# Mutating a nanobody against PilP

The target is the pilus assembly protein PilP from Rhodobacterales, possibly a single domain of it.

Target sequence: MTQMNAGGTTPPNVASKATTRVPMSKNRPMVIGIFGPENDLTALVRLPGGKTTKVQRGERLTGKQVVRIDSEGLVLARGGREERLALP

Starting nanobody, numbered sequentially along the chain: QVQLQESGGGLVQAGGSLRLSCAASGRTFSILFMGWFRQAPGKEREFVATILWNGDFTYYTDSVKGRFTISRDNAKNTVYLQMNSLKPDDTAVYYCAAILKPGVIQNPAENYEYWGQGTQVTVSS

Every structure and outcome here comes from computation, so each verdict is a prediction and none is a measured affinity.

## Trial 1: I105L and E113R

In the nanobody's CDR3 loop, I105 packs against target F35 and forms a backbone hydrogen bond with target I34, while E113 has no steady contact. With I105L and E113R, the modelled interaction gets stronger, and this variant becomes the current lead.

L105 keeps those contacts and adds target G33, and the binder's G103 gains a backbone bond to target I32. R113 stays off the interface. A snugger fit along the target's strand is plausible, but neither mutation is tested alone.

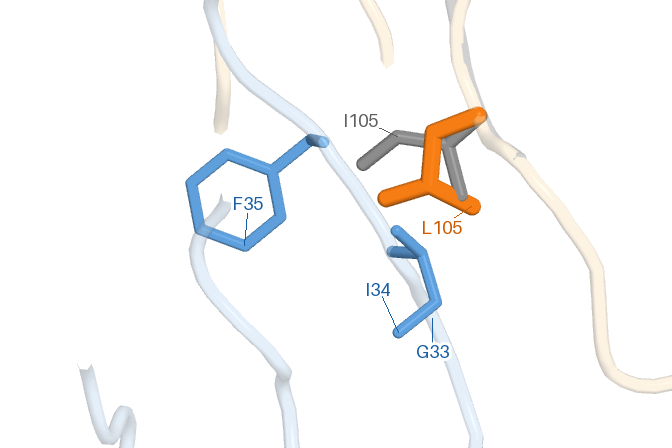
I105L beside target G33, I34 and F35, with the old side chain gray, the new one orange and the target blue. Each close-up shows one of several predicted models, with close polar atoms joined by dashes; the discussion ignores those that don't recur across predictions.

## Trial 2: P102M and L105D

P102M replaces a CDR3 proline resting on target I32 and P88, and L105D puts a charge where leucine meets target G33 and F35. The pair scores far below the current lead.

The nanobody adopts a different pose, with M102 grazing target V22 and M24 and D105 making no lasting contact. Aspartate probably suits this nonpolar patch poorly, though losing the proline may also matter.

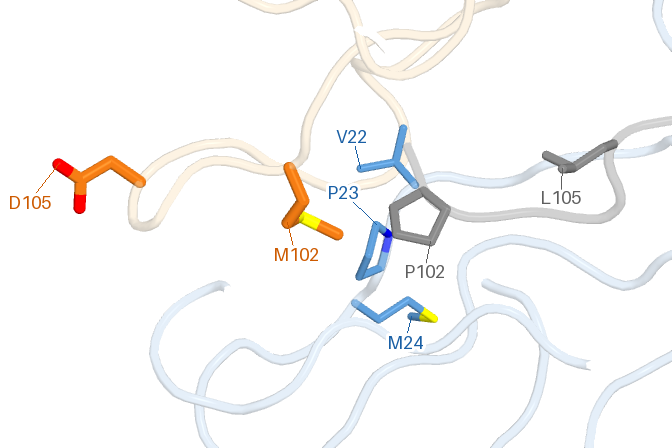
P102M and L105D near target V22, P23 and M24, with the old binder laid onto the new pose.

## Trial 3: Q106D

Q106, in CDR3, lies against target F35 and hydrogen-bonds to the backbone of target G36. Q106D is expected to help, and it joins the current lead.

Aspartate makes the same contacts, so they do not explain the gain. Its shorter side chain may give up less freedom in forming the bond.

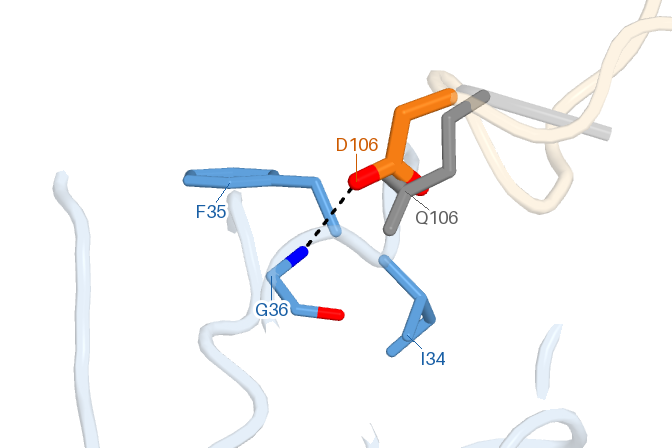
Q106D beside target I34, F35 and G36.

## Trial 4: F29S, L52F, P102A and D106N

F29 in CDR1 has no steady contact, and L52 in CDR2 only brushes target I32, R46 and T52. P102 sits on target I32 and P88, and D106 meets target F35 and G36. Mutating all four makes the design far less likely to bind, by the model.

F52 packs against target I32 and T52, S29 stays clear, and A102 and N106 keep their predecessors' partners. Nothing here accounts for the drop, which could arise from altered loop shape.

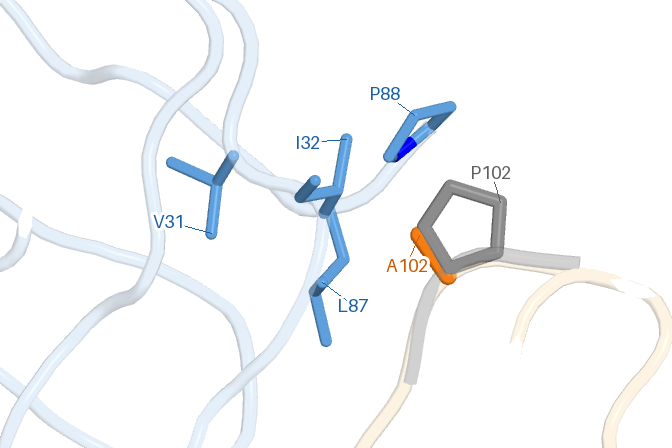
P102A among target V31, I32, L87 and P88.

## Trial 5: L105I

L105I restores the original isoleucine where leucine touches target G33, I34 and F35. The variant scores level with the current lead, which stays unchanged.

Packing on target G33 disappears, as does the bond from binder G103 to target I32. Either isomer apparently serves, which hints that E113R contributed to the first gain.

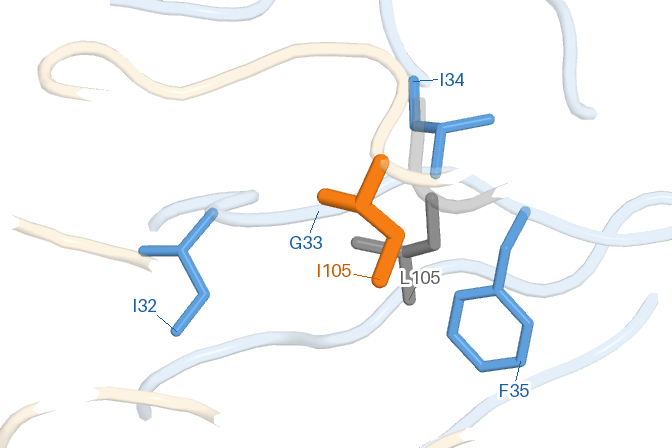
L105I along target I32, G33, I34 and F35.

## Trial 6: L105F

L105F brings an aromatic ring to the same spot over target G33 and F35. It is inferior by the score and is set aside.

F105 keeps leucine's contacts, but its neighbours rearrange. Binder F33 trades target I32 for G33, and binder G103 loses its bond to I32. New contacts from binder N54 to target R46 and binder V104 to target I34 do not compensate. The ring is probably too bulky.

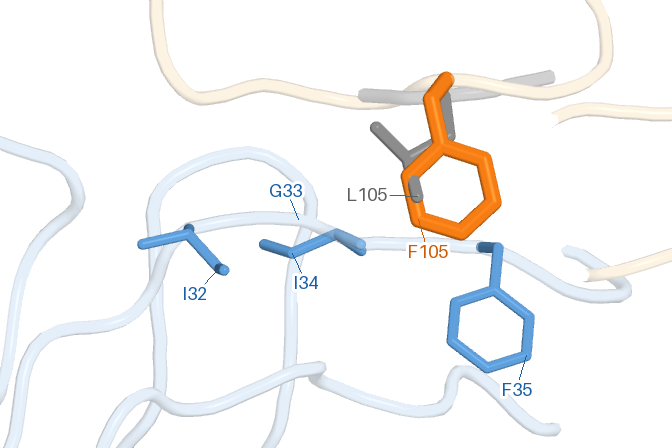
L105F along target I32, G33, I34 and F35.

## Trial 7: G55A, I99A, L105I and A109N

G55 in CDR2 and I99 and A109 in CDR3 have no steady target contact, while L105 covers target G33 and F35. The four mutations together score above the current lead and are all carried forward.

A55 lightly touches target T52, A99 and N109 remain off the interface, and I105 gives up target G33. Since L105I alone was neutral, the other mutations probably supply the benefit, perhaps by shaping the loops.

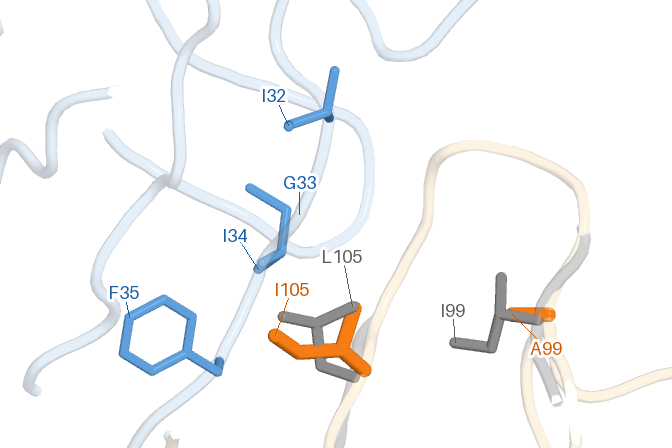
L105I and I99A, with target I32, G33, I34 and F35.

## Trial 8: F33Y and P102R

F33 in CDR1 packs against target I32 and L44, and P102 against target I32 and P88. With tyrosine and arginine in their places, the modelled interaction gets much weaker.

Y33 bonds to the backbone of target I32 but leaves L44. R102 adds packing on target M30 and a bond to the backbone of target V31. Meanwhile binder G103 loses its bond to I32, suggesting that the new side-chain bonds displace a more useful backbone pairing.

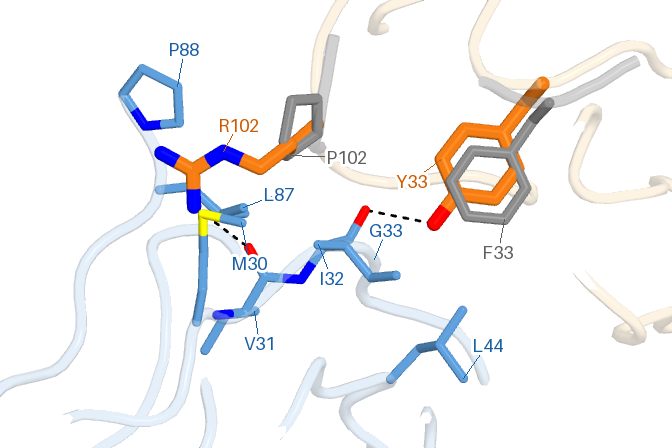
P102R and F33Y among target M30, V31, I32, L44 and P88.

## Trial 9: F33D, L52V, Y59H and V104I

These mutations replace four residues that pack on the target: F33 on I32 and L44, L52 on I32, Y59 (in CDR2) on F35, and V104 (in CDR3) on I34 and S71. The set is expected to hurt badly.

The pose shifts. D33 forms a salt bridge with target R21, V52 moves to target L44, and H59 and I104 keep the old partners. Binder G103 loses its bond to target I32. The salt bridge seems a poor exchange for hydrophobic cover over I32.

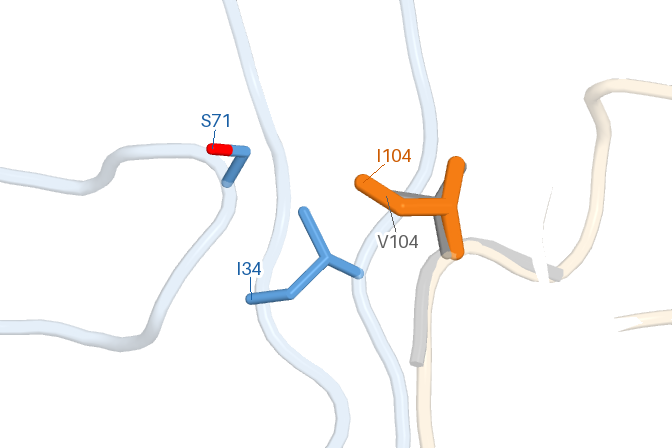
V104I beside target I34 and S71, with the old binder laid onto the new pose.

## Trial 10: Y59V and V104Y

Y59V shrinks a side chain on target F35, while V104Y enlarges one on target I34 and S71. The result scores below the current lead.

Both keep their partners in a shifted pose. Binder I105 gains target G33 and L44, but binder F57 loses target K54. Redistributing bulk may tilt the nanobody unfavorably.

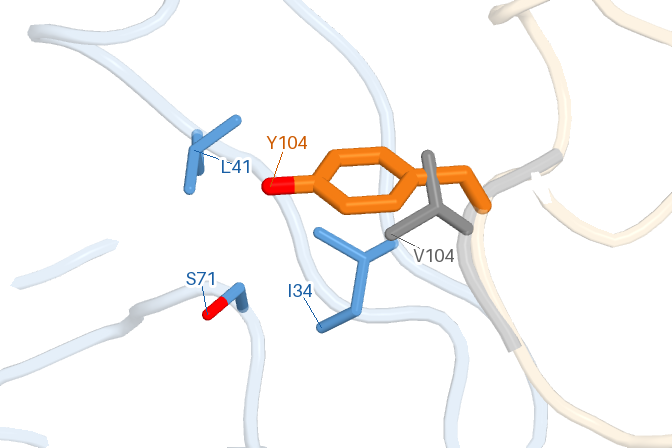
V104Y near target I34, L41 and S71.

## Trial 11: F57Y, Y59Q, G103T and I105L

F57 in CDR2 spans target F35, L44 and K54, and Y59 and I105 also touch F35. G103 pairs through its backbone with target I32 and I34. The variant mutated at all four is far inferior by the score.

The model cannot place it reliably, so its contacts are unknown. Leucine at 105 was tolerated earlier, which points toward the other mutations.

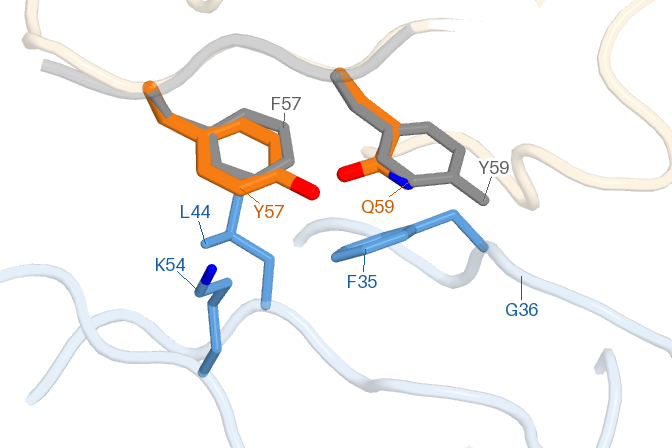
F57Y and Y59Q near target F35, G36, L44 and K54, with the variant laid onto the earlier design's pose.

## Trial 12: P102H

Here only P102, which rests on target I32 and P88, is changed. Histidine makes the design less likely to bind, by the model.

H102 retains that packing and bonds to the backbone of target I32, while binder G103 loses its bond to the same residue. This echoes trial 8. Proline's rigid ring probably holds CDR3 in shape for backbone pairing.

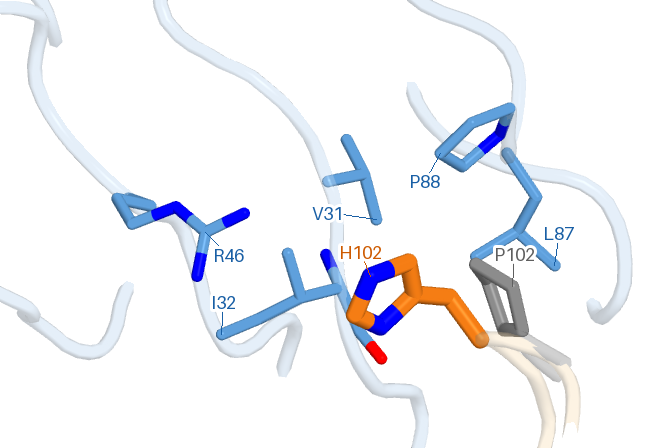
P102H among target V31, I32, R46, L87 and P88.

## Trial 13: Y59F, P102Y, G103D and I105V

Y59 and I105 pack on target F35, P102 covers target I32 and P88, and G103 bonds to the target's strand. Replacing them together greatly weakens the modelled interaction.

No dependable pose emerges. Losing both proline and glycine may distort CDR3, but the cause cannot be isolated.

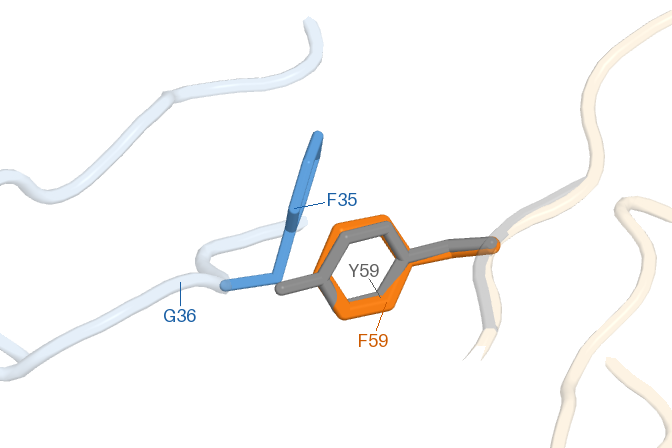
Y59F near target F35 and G36, with the variant laid onto the earlier design's pose.

## Trial 14: G103N and I105V

G103N adds a side chain where the backbone pairs with target I32 and I34, and I105V trims the residue on target F35. This pair is expected to hurt.

The backbone bonds and packing persist, leaving the decline unexplained. Asparagine may strain the loop, or valine may bury less surface.

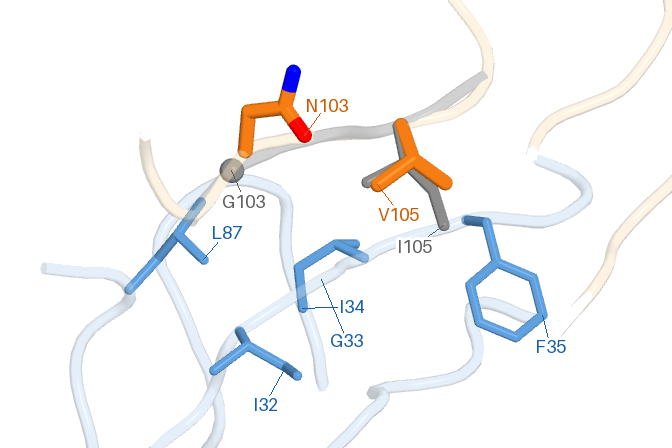
G103N and I105V beside target I32, G33, I34, F35 and L87.

## Trial 15: L32K, L52H, F57V and D106N

Binder L32, in CDR1, grazes target I32, and L52 packs against it. F57 covers target F35, L44 and K54, and D106 meets target F35 and G36. Their replacements score far below the current lead.

The pose is too uncertain to give contacts. Polar side chains near target I32 and a lost ring at position 57 plausibly erode the hydrophobic fit.

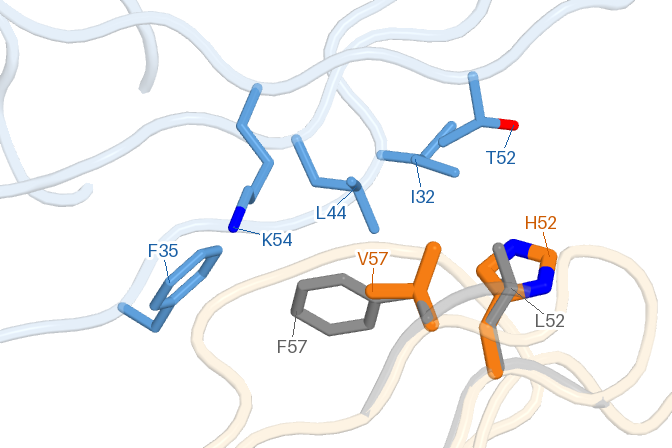
F57V and L52H near target I32, F35, L44, T52 and K54, with the variant laid onto the earlier design's pose.

## Trial 16: F33L, L52T, Y59T and I105V

Each mutation shrinks a binder side chain: F33 and L52 over target I32, and Y59 and I105 on target F35. By the model, binding becomes far less likely.

L33 and T52 now only skim the target, and binder V104 loses target S71. T59 and V105 still reach F35, V105 adds target G33, and binder D56 gains hydrogen bonds and packing with target T52. These additions apparently cannot offset looser packing around I32.

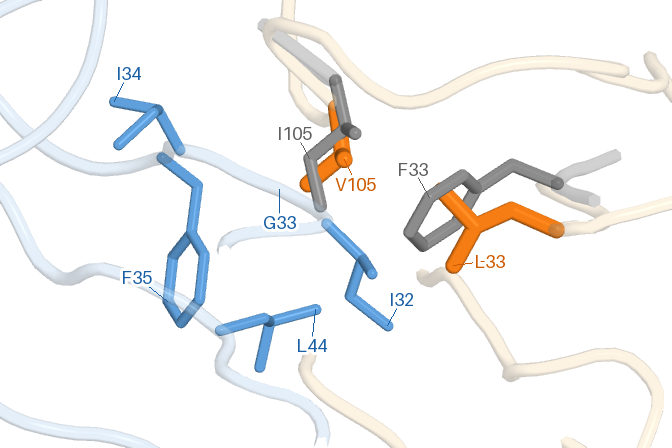
I105V and F33L beside target I32, G33, I34, F35 and L44.

## Trial 17: F57Y and P102V

F57Y adds a hydroxyl to the ring on target F35, L44 and K54, and P102V replaces the proline on target I32 and P88. The variant is markedly inferior by the score.

The pose shifts, although Y57 keeps its partners. V102 adds target P23 and L87, and binder L32 reaches target V22. The extra contacts do not explain the loss, but a less constrained CDR3 or the new hydroxyl might.

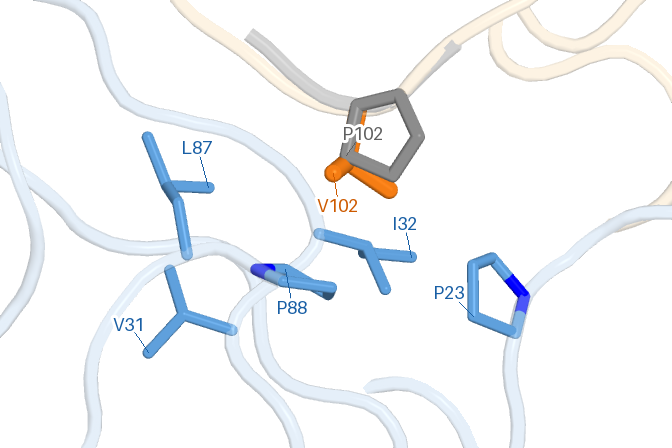
P102V among target P23, V31, I32, L87 and P88, with the old binder laid onto the new pose.

## Trial 18: L32S, F33L, Y59Q and I105M

Binder L32 brushes target I32, F33 packs on target I32 and L44, and Y59 and I105 touch target F35. These four mutations are expected to hurt severely.

Q59 and M105 still meet F35, and M105 adds target G33. However, S32 and L33 make no steady contact, and binder L52 and G103 both lose target I32. Uncovering that residue is the likely cost.

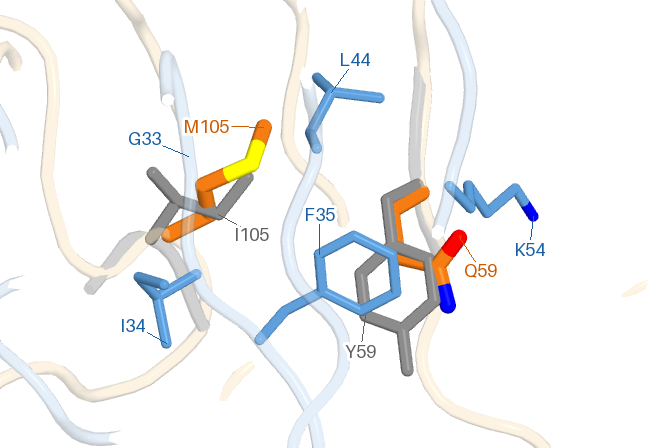
I105M and Y59Q near target G33, I34, F35, L44 and K54, with the old binder laid onto the new pose.

## Trial 19: L32P, Y59L, G103W and D106E

Binder L32 lies lightly on target I32, and G103 bonds to target I32 and I34. Y59 and D106 touch target F35, with D106 also bonding to G36. After these mutations, the modelled interaction is far weaker.

L59 and E106 preserve the old contacts, but P32 has no steady partner, W103 bonds only to I34, and binder F33 loses I32. Tryptophan's bulk or a proline in CDR1 may pull the binder away from I32.

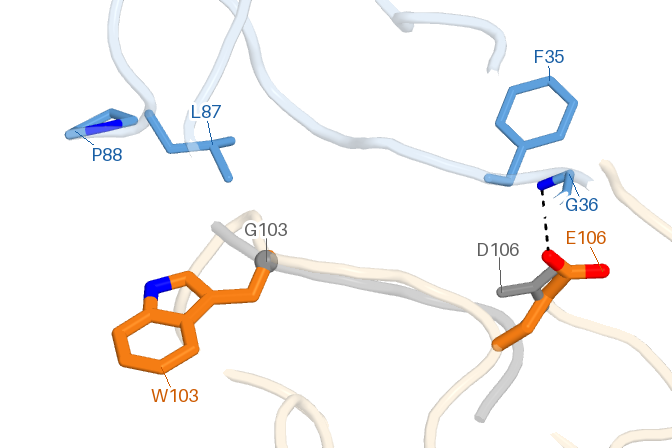
G103W and D106E near target F35, G36, L87 and P88.

## The final design

The best design comes from trial 7. It carries G55A, I99A, Q106D, A109N and E113R, with position 105 back at isoleucine. It scores far above the starting nanobody, and its interface is predicted with confidence.

Final sequence: QVQLQESGGGLVQAGGSLRLSCAASGRTFSILFMGWFRQAPGKEREFVATILWNADFTYYTDSVKGRFTISRDNAKNTVYLQMNSLKPDDTAVYYCAAALKPGVIDNPNENYRYWGQGTQVTVSS

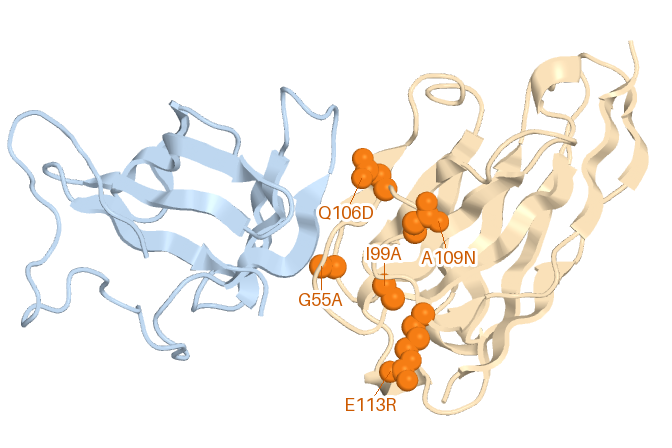
The final complex, with the target pale blue, the binder pale orange and side chains that differ from the start as orange spheres.

## What PilP wants from a binder

The predictions favor a CDR3 whose backbone pairs with the target's strand, through G103 to target I32 and I34 and through position 105 to I34. They favor proline at 102 against target I32 and P88, and glycine at 103. Every variant replacing either fares worse, though only P102H is tested alone. Position 105 suits isoleucine or leucine better than phenylalanine, and 106 prefers aspartate to glutamine beside target G36.

Around that pairing, the model favors hydrophobic cover: binder F33 and L52 on target I32, the aromatic F57 and Y59 on target F35, and a compact V104 on target I34 and S71. These preferences rest on combined mutations and are less certain.

The predictions argue against shrinking this cover, putting charge into it, or adding side-chain hydrogen bonds at the expense of backbone pairing. Their gains come from keeping the core intact while varying its edge and positions with little or no target contact.